# Fitting an antibody Fv to a Corynebacterium recombinase domain

This site mixes two kinds of chemistry: aspartate carboxylates sit beside leucine, isoleucine and valine side chains on a mostly helical surface. A binder has to cover the nonpolar groups while offsetting the cost of taking water away from the charged ones. The target is a resolvase/invertase-type recombinase catalytic domain-containing protein from Corynebacterium, and the sequence here may be a single domain of it.

Target sequence: MHPVFVTRPVRSVEDLGAAIIVVAYGRAAAETRPVPRNLDALADLLRETQVRRVVVTDWRVPEASIGGLLDVFADTGVELTH

Starting Fv: VH: QVQLVESGGGVVQPGTSLRLSCAASGFIFSDHKMHWVRQAPGKGLEWVAIISYAGEYKYYADSVKGRFTISRDNSRNTLYLQMNSLRAEDTAVYYCAKKTYSLLGGKIVIDHHWGQGTLVTVSS VL: DIQMTQSPSTLSASVGDRVTITCRASQSVSNNLAWYQQKPGKAPKLLIYKASNLQSGVPLRFSGSGSGTEFTLTISSLQPDDFATYYCQQSRPHWTFGQGTKVEIK

Here is the predicted structure of the unmutated complex.
Amino acid sequence: MHPVFVTRPVRSVEDLGAAIIVVAYGRAAAETRPVPRNLDALADLLRETQVRRVVVTDWRVPEASIGGLLDVFADTGVELTH
Amino acid sequence: QVQLVESGGGVVQPGTSLRLSCAASGFIFSDHKMHWVRQAPGKGLEWVAIISYAGEYKYYADSVKGRFTISRDNSRNTLYLQMNSLRAEDTAVYYCAKKTYSLLGGKIVIDHHWGQGTLVTVSS
Amino acid sequence: DIQMTQSPSTLSASVGDRVTITCRASQSVSNNLAWYQQKPGKAPKLLIYKASNLQSGVPLRFSGSGSGTEFTLTISSLQPDDFATYYCQQSRPHWTFGQGTKVEIK
């Protein structure tokens, strides 16, 4: 099981989704893939890529938004470390 | 402070329709899946429906599938339950509810928030 | 759907008694199990989440244990405020509640 490491700053669903797309599909394919804009789209991305663990080294998500991201990772069964 | 306030309950006859609303405040509404749960008088809790963050996914208990529709308006912070073809067994207090995740000292903490409920009585 | 069965359905107890309520799931729910307290005319109040974690503001006399299919809520020394109905709830994939356990004064 290989974690997805996200080293760029993560402030939002979009930042996290963009990073996962690059790791899962490669940089070239990521240029044409839509970035998730809401938590439903992020959940879809997590299910599609079948990632099991995401590690974020530069977590800048506002406190008010943390709960939604945690809920998506719990709902999809993907481990989140930050 | 999280607040959930249900409205729209009342006394109606079988076969009619009724729409419930749940006004939400004190949190980012679009970041949360929302639930309806009901409780018939003197009975236990029964889950009714769930709607995802943007409304892309909706799931229903078998007892209401095909008759009830859950929806949300994230711009107005409001959850809805459209109840059609009402039956006597739909008589209950209806609650809206949500689960909340947060961090406390790096530890994940879960809380659940419930409204006070709105009574729907279906009788002839 | 996952069925949740609580036992007992009604329990008579005195202040100071140790009270144990059991919840059994028809399939494994891992630790995705919550316990609620409900008093007449009020919405349910969360006591325990993830099988054993005490919610903030809940007295230490409450505890939860178990995993998989068998779960227990324990009140170590029953107090007057604890006479209520208790529900277990699992959330996989959607919520399912036990039928409830009414704790009554003996």
């Amino acid at each position: 099981m290989h974690p997805v490491f996200v080293t760029r700053p993560v402030r939002s669903v979009e930042d996290l989704g963009a990073a996962i797309i690059v790791v899962a599909y490669g940089r070239a394919a990521a240029e044409t893939r839509p970035v998730p804009r809401n938590l439903d789209a992020l959940a879809d991305l997590l299910r599609e890529t079948q990632v099991r663990r995401v590690v974020v080294t530069d977590w800048r998500v506002p406190e008010a938004s943390i709960g939604g991201l945690l809920d998506v990772f719990a709902d999809t069964g993907v481990e989140l470390t930050h | 402070q999280v607040q959930l306030v249900e409205s729209g309950g009342g006394v109606v006859q079988p076969g009619t329709s009724l729409r419930l609303s749940c006004a939400a405040s004190g949190f980012i509404f679009s970041d949360h899946k929302m639930h309806w749960v009901r409780q018939a008088p003197g009975k236990g809790l029964e889950w009714v429906a769930i709607i995802s963050y943007a409304g892309e996914y909706k799931y229903y208990a078998d007892s209401v599938k095909g008759r009830f529709t859950i929806s949300r308006d994230n711009s107005r912070n409001t959850l809805y339950l459209q109840m059609n073809s009402l039956r006597a067994e739909d008589t209950a207090v209806y609650y809206c509810a949500k689960k909340t995740y947060s961090l406390l000292g790096g530890k994940i903490v879960i809380d659940h928030h419930w409204g006070q409920g709105t009574l729907v009585t279906v009788s002839s | 759907d996952i069925q949740m069965t609580q036992s007992p359905s009604t329990l008579s107890a005195s202040v100071g008694d140790r009270v144990t309520i059991t919840c059994r799931a028809s399939q494994s729910v891992s630790n995705n199990l919550a316990w609620y307290q409900q008093k007449p005319g009020k919405a349910p109040k969360l006591l325990i989440y993830k099988a054993s974690n005490l919610q903030s503001g809940v007295p230490l006399r409450f505890s939860g244990s178990g995993s998989g299919t068998e779960f227990t809520l324990t009140i170590s020394s029953l107090q007057p405020d604890d006479f209520a109905t208790y529900y277990c709830q699992q959330s996989r994939p959607h919520w399912t509640f036990g039928q409830g356990t009414k704790v009554e004064i003996k």

All structures and binding effects here come from computation, and none is measured. HC and LC mark the antibody's heavy and light chains, and residues are numbered sequentially along each chain rather than by an antibody scheme. In each round, replacements chosen by a script are applied to the best design so far and judged against it.

## Round 1: HC Y101H

Following HC Y101H, the target is predicted to be bound far more weakly than by the starting design. HC Y101, in CDR-H3, lies against target G67, L70, D71 and A74 along one helix. With histidine the pose shifts: the new residue meets target L39 and makes backbone hydrogen bonds to L39 and D40, while HC Y53 loses its packing against target D71. The smaller, more polar ring probably covers the helix poorly. Tyrosine stays.

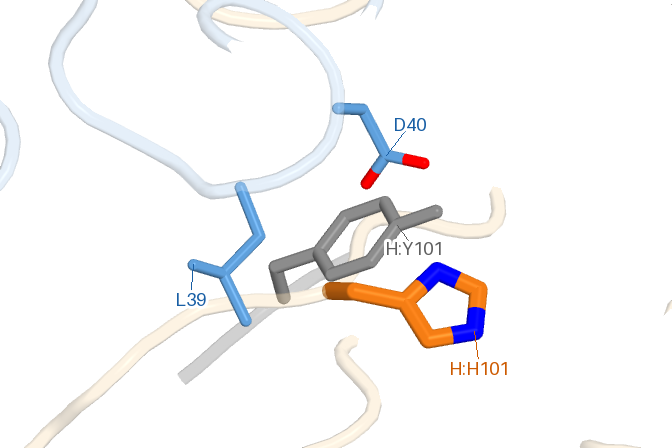
HC Y101H near target L39 and D40, with the old binder laid onto the new pose, the old side chain gray, the new one orange and target residues blue. Dashes in these pictures mark polar contacts in a single prediction; the text counts only contacts that most of the models share.

## Round 2: HC Y53T/Y101Q

Once HC Y53T/Y101Q is in the sequence, predicted affinity is much lower. HC Y53, in CDR-H2, nestles among target L39, D40, D71 and V72, hydrogen bonding to D71 and the V72 backbone. The variant cannot be placed reliably on the target, so its contacts are unknown. Losing aromatic surface from both loops is a plausible cause, and the pair is dropped.

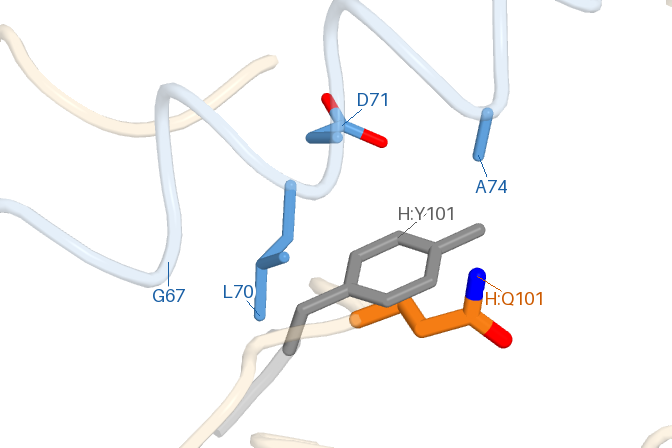
HC Y101Q laid onto the earlier pose, beside target G67, L70, D71 and A74.

## Round 3: HC S52N/A54R

HC S52N/A54R is expected to weaken the complex greatly. Both positions belong to the CDR-H2 turn around target D40, which takes hydrogen bonds from the HC S52 side chain and the HC A54 backbone. Larger side chains may crowd this turn despite arginine's complementary charge, but there is no dependable pose to confirm that. Neither replacement is kept.

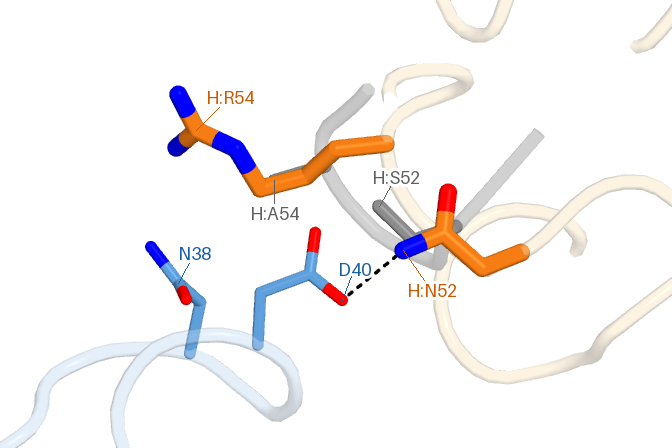
HC S52N/A54R with target N38 and D40.

## Round 4: HC Y57R/Y101S

Checked in silico, HC Y57R/Y101S looks like a major downgrade. In CDR-H2, HC Y57 touches and hydrogen bonds to target D44. Arginine forms a salt bridge there but also approaches the like charge of target R47. HC S101 reaches target L70 and hydrogen bonds to D71, giving up G67 and A74. The pose shifts, and HC Y53 loses its hold on target D71. Repulsion, lost packing or both could be responsible, and the tyrosines remain.

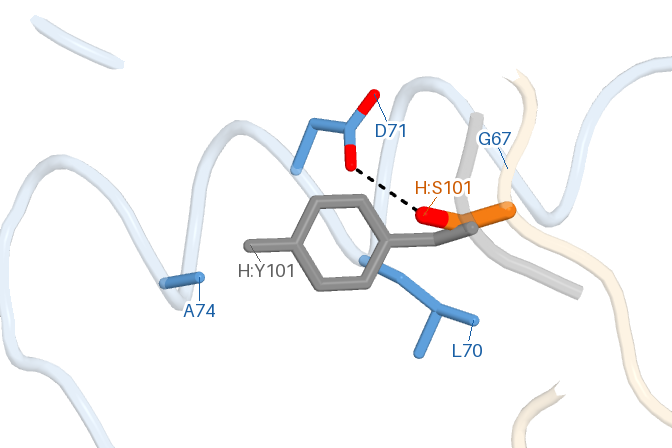
HC Y101S with target G67, L70, D71 and A74.

## Round 5: HC S102G

Following HC S102G, modelled binding is far worse than for the best design so far. This CDR-H3 serine only grazes target L70, and the variant has no trustworthy pose, so contacts do not explain the loss. Glycine may loosen the backbone between HC Y101 and L103. Serine is retained.

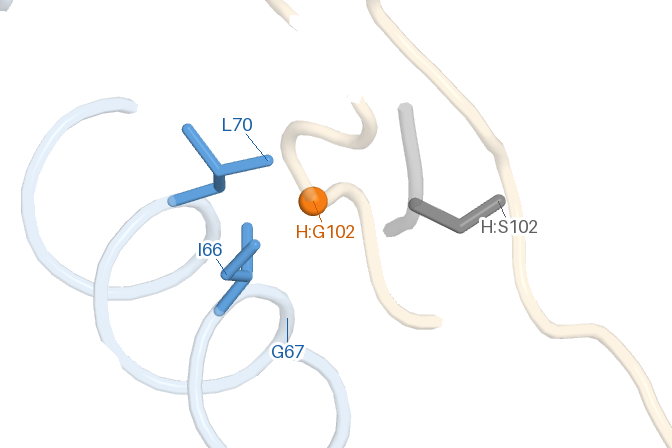
HC S102G laid onto the earlier pose, near target I66, G67 and L70.

## Round 6: HC Y101W/L103I

With HC Y101W/L103I in the sequence, computed affinity falls sharply. HC L103 rests on target I66 and L70, extending the patch that HC Y101 covers. The variant's placement is uncertain. Both replacements are hydrophobic, which suggests that shape matters too: the wider indole or the β-branched isoleucine may fit badly. The pair is discarded.

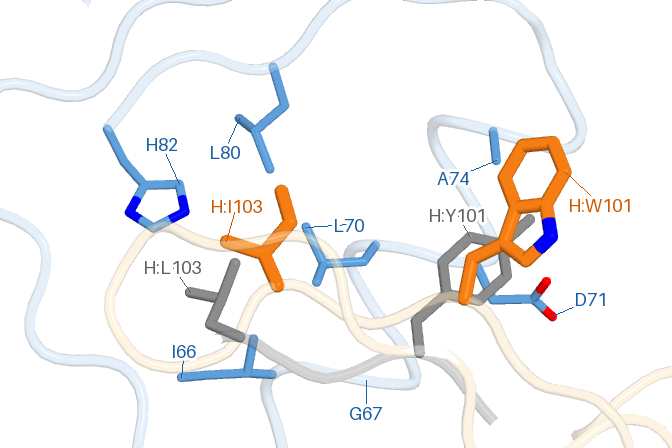
HC Y101W/L103I laid onto the earlier pose, with target residues including I66, G67, L70, D71 and A74.

## Round 7: HC D31I/G55L

The expected effect of HC D31I/G55L is a much weaker complex. HC D31, in CDR-H1, touches target L39, and the HC G55 backbone in CDR-H2 hydrogen bonds to target D40. Isoleucine seems a reasonable neighbor for leucine, whereas replacing glycine can strain a turn. No clear binding mode emerges, however, and neither replacement can be singled out. Both are dropped.

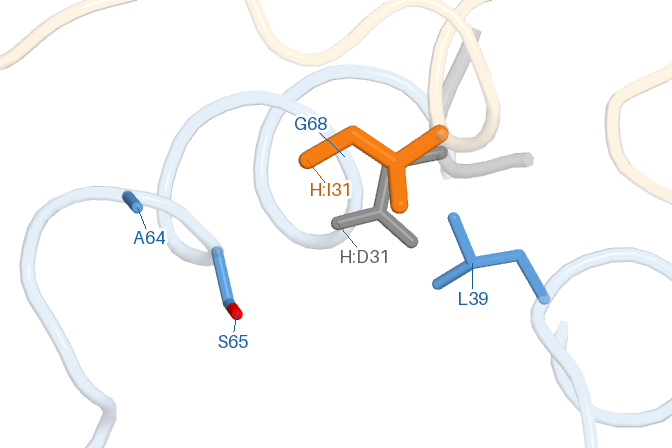
HC D31I with target L39, A64, S65 and G68.

## Round 8: HC G55Y/L103S

In silico, HC G55Y/L103S looks like a large step down. The Fv adopts a different pose, in which HC Y55 has no lasting target contact and the glycine's hydrogen bond to target D40 is gone. HC S103 merely brushes target L39, A64 and S65, whereas leucine covers I66 and L70. Either loss could unseat the antibody, and the starting design stands.

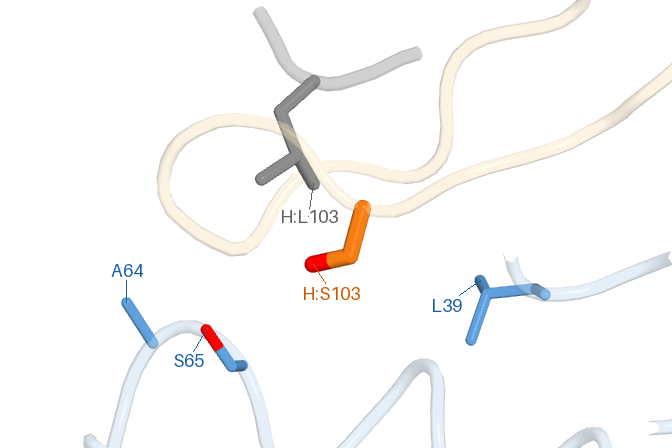
HC L103S near target L39, A64 and S65, with the old binder laid onto the new pose.

## Round 9: HC K33H/L103N

Following HC K33H/L103N, the target is predicted to be held far less well. HC K33, in CDR-H1, forms a salt bridge with target D75, which the shorter, mostly neutral histidine is unlikely to match. Asparagine brings a polar amide to the position facing target I66 and L70. Without a reliable pose, both explanations remain inferences. The pair is not kept.

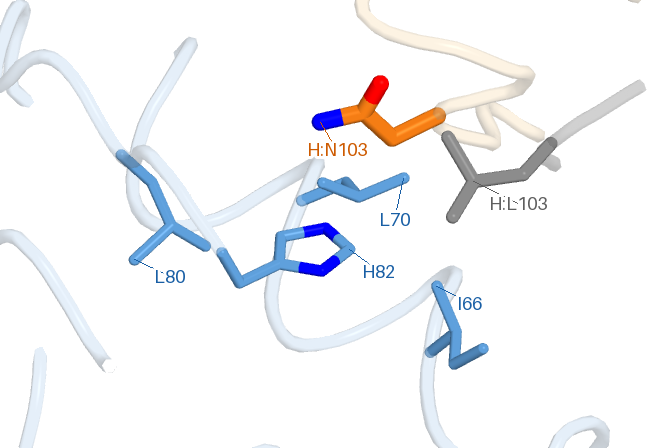
HC L103N laid onto the earlier pose, with target I66, L70, L80 and H82.

## Round 10: HC Y53P/Y101L

Once HC Y53P/Y101L is in place, expected affinity is far lower. Proline lacks the backbone NH with which HC Y53 can donate a hydrogen bond to target D40, and leucine offers no flat ring to the helix beneath HC Y101. Either could matter, though the variant's geometry is unresolved. Both tyrosines stay.

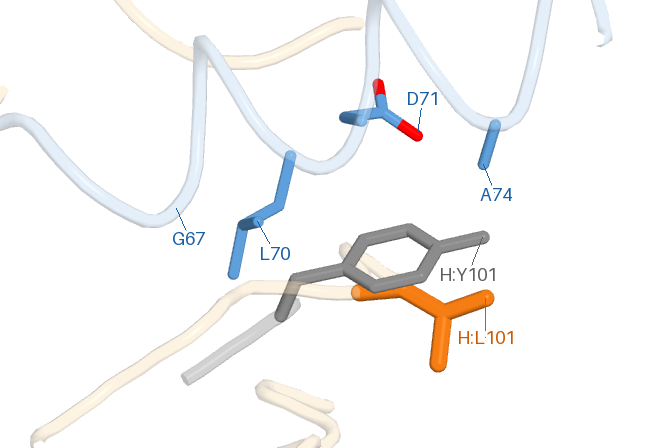
HC Y101L laid onto the earlier pose, beside target G67, L70, D71 and A74.

## Round 11: HC E56R

HC E56R is expected to strengthen the complex. In CDR-H2, glutamate puts a negative charge close to target D40 and D44. Arginine preserves the backbone hydrogen bond and packing at D40, and also lies against D44 and forms a salt bridge with it. The gain probably comes from turning repulsion into attraction while leaving the turn intact. This variant becomes the best design so far.

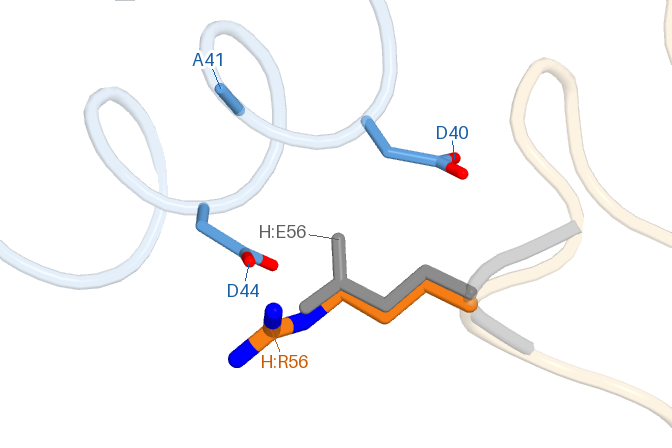
HC E56R with target D40, A41 and D44.

## Round 12: HC Y101M

Checked in silico on the design carrying HC R56, HC Y101M looks like a severe downgrade. The pose changes, and methionine ends up against target L39, with backbone hydrogen bonds to L39 and D40, much like histidine in round 1. A flexible hydrophobic chain apparently cannot stand in for tyrosine along the helix. The replacement is dropped.

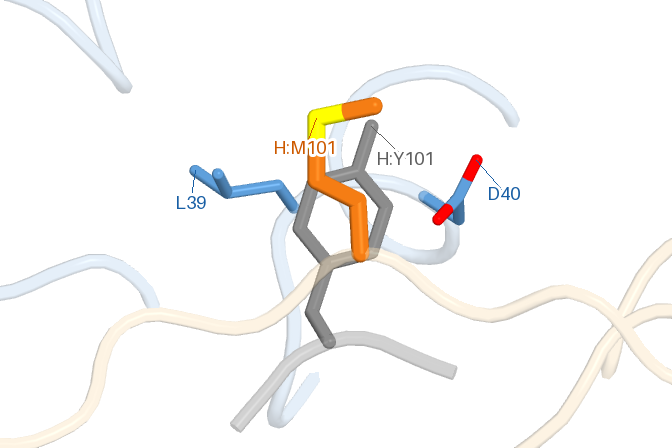
HC Y101M near target L39 and D40, with the old binder laid onto the new pose.

## Round 13: HC Y53R

Following HC Y53R, predicted binding is far weaker than for the best design so far. Arginine makes salt bridges to target D40, D71 and D75, but of the ring's packing it keeps only L39. HC G55 and R56 also lose their backbone hydrogen bonds to target D40, and HC R56 no longer lies against target D44. The new charge pairs seem unable to repay the lost fit, so arginine is rejected.

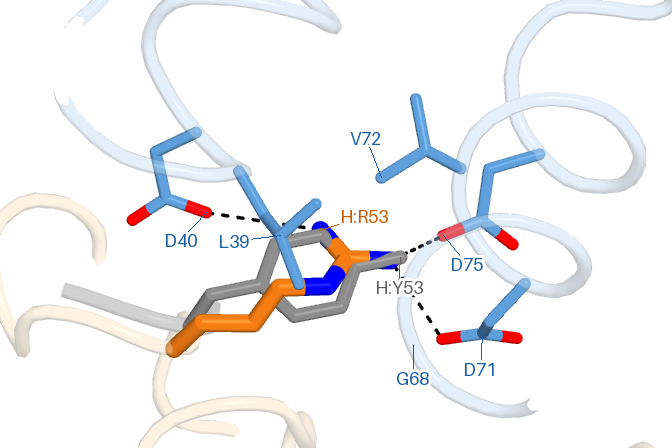
HC Y53R with target L39, D40, G68, D71, V72 and D75.

## Round 14: HC D31H/Y53F

Once HC D31H/Y53F is in the sequence, computed affinity is higher. HC H31 keeps the contact with target L39, adds S65 and removes a negative charge from a binder facing an acidic site. HC F53 retains the ring packing and the backbone hydrogen bond to target D40, but has no hydroxyl for D71 or the V72 backbone. Meanwhile HC K33 gains a salt bridge to target D71, perhaps taking over from that hydroxyl. The two replacements are not tested separately, and both carry forward with HC E56R.

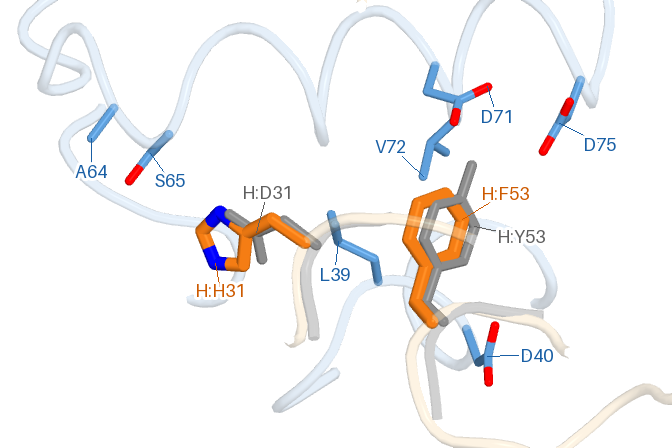
HC D31H/Y53F with target L39, D40, A64, S65, D71, V72 and D75.

## Round 15: HC H32N/S52T

HC H32N/S52T is expected to make the complex stronger. HC position 32, in CDR-H1, has no persistent target contact before or after, and HC T52 hydrogen bonds to target D40 just as serine does. The new interaction lies elsewhere, a salt bridge between LC R92 in CDR-L3 and target D75. Subtle loop repositioning is possible, but the replaced residues' own contacts do not explain the gain. Both are kept.

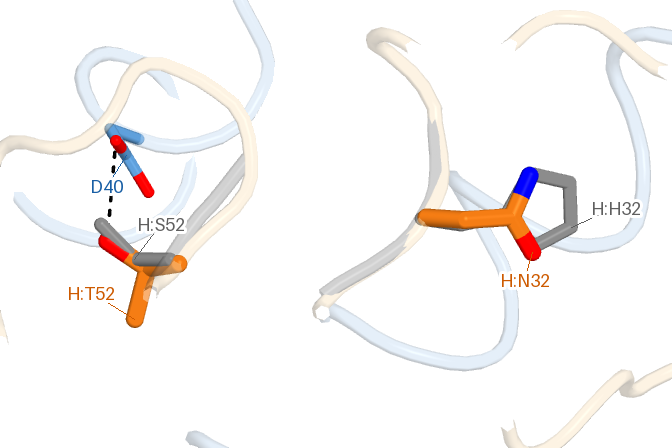
HC H32N/S52T with target D40.

## The resulting design and what the target wants

The best design overall carries HC D31H/H32N/S52T/Y53F/E56R. It is predicted to bind far better than the start, and its interface is modelled with confidence.

Final Fv: VH: QVQLVESGGGVVQPGTSLRLSCAASGFIFSHNKMHWVRQAPGKGLEWVAIITFAGRYKYYADSVKGRFTISRDNSRNTLYLQMNSLRAEDTAVYYCAKKTYSLLGGKIVIDHHWGQGTLVTVSS VL: DIQMTQSPSTLSASVGDRVTITCRASQSVSNNLAWYQQKPGKAPKLLIYKASNLQSGVPLRFSGSGSGTEFTLTISSLQPDDFATYYCQQSRPHWTFGQGTKVEIK

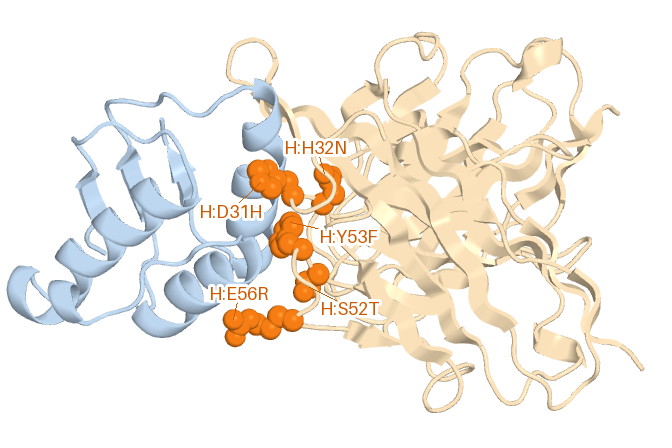
The whole final complex, with the target pale blue, the binder pale orange and side chains that differ from the start as orange spheres.

The predictions favor a compact CDR-H2 turn around target D40, with a small hydroxyl side chain at HC 52 and backbone hydrogen bonds from HC 53 through 56. Nonpolar coverage comes from an aromatic ring at HC 53, where the hydroxyl appears dispensable, tyrosine at HC 101 along the helix, and leucine at HC 103 over target I66 and L70. HC I28 and H31 extend the contact across target A64, L39 and S65.

Positive charge is favored where it reaches an aspartate without displacing this packing: HC R56 joins HC Y57 at target D44, HC K33 pairs with target D71 and D75, and LC R92 meets target D75 and the A74 backbone.

The predictions argue against glutamate at HC 56, arginine at HC 53, glycine at HC 102, and histidine or methionine at HC 101. Bulky residues at HC 54 or 55 and replacements of HC K33, Y57 or L103 also look risky, although that evidence comes only from paired changes.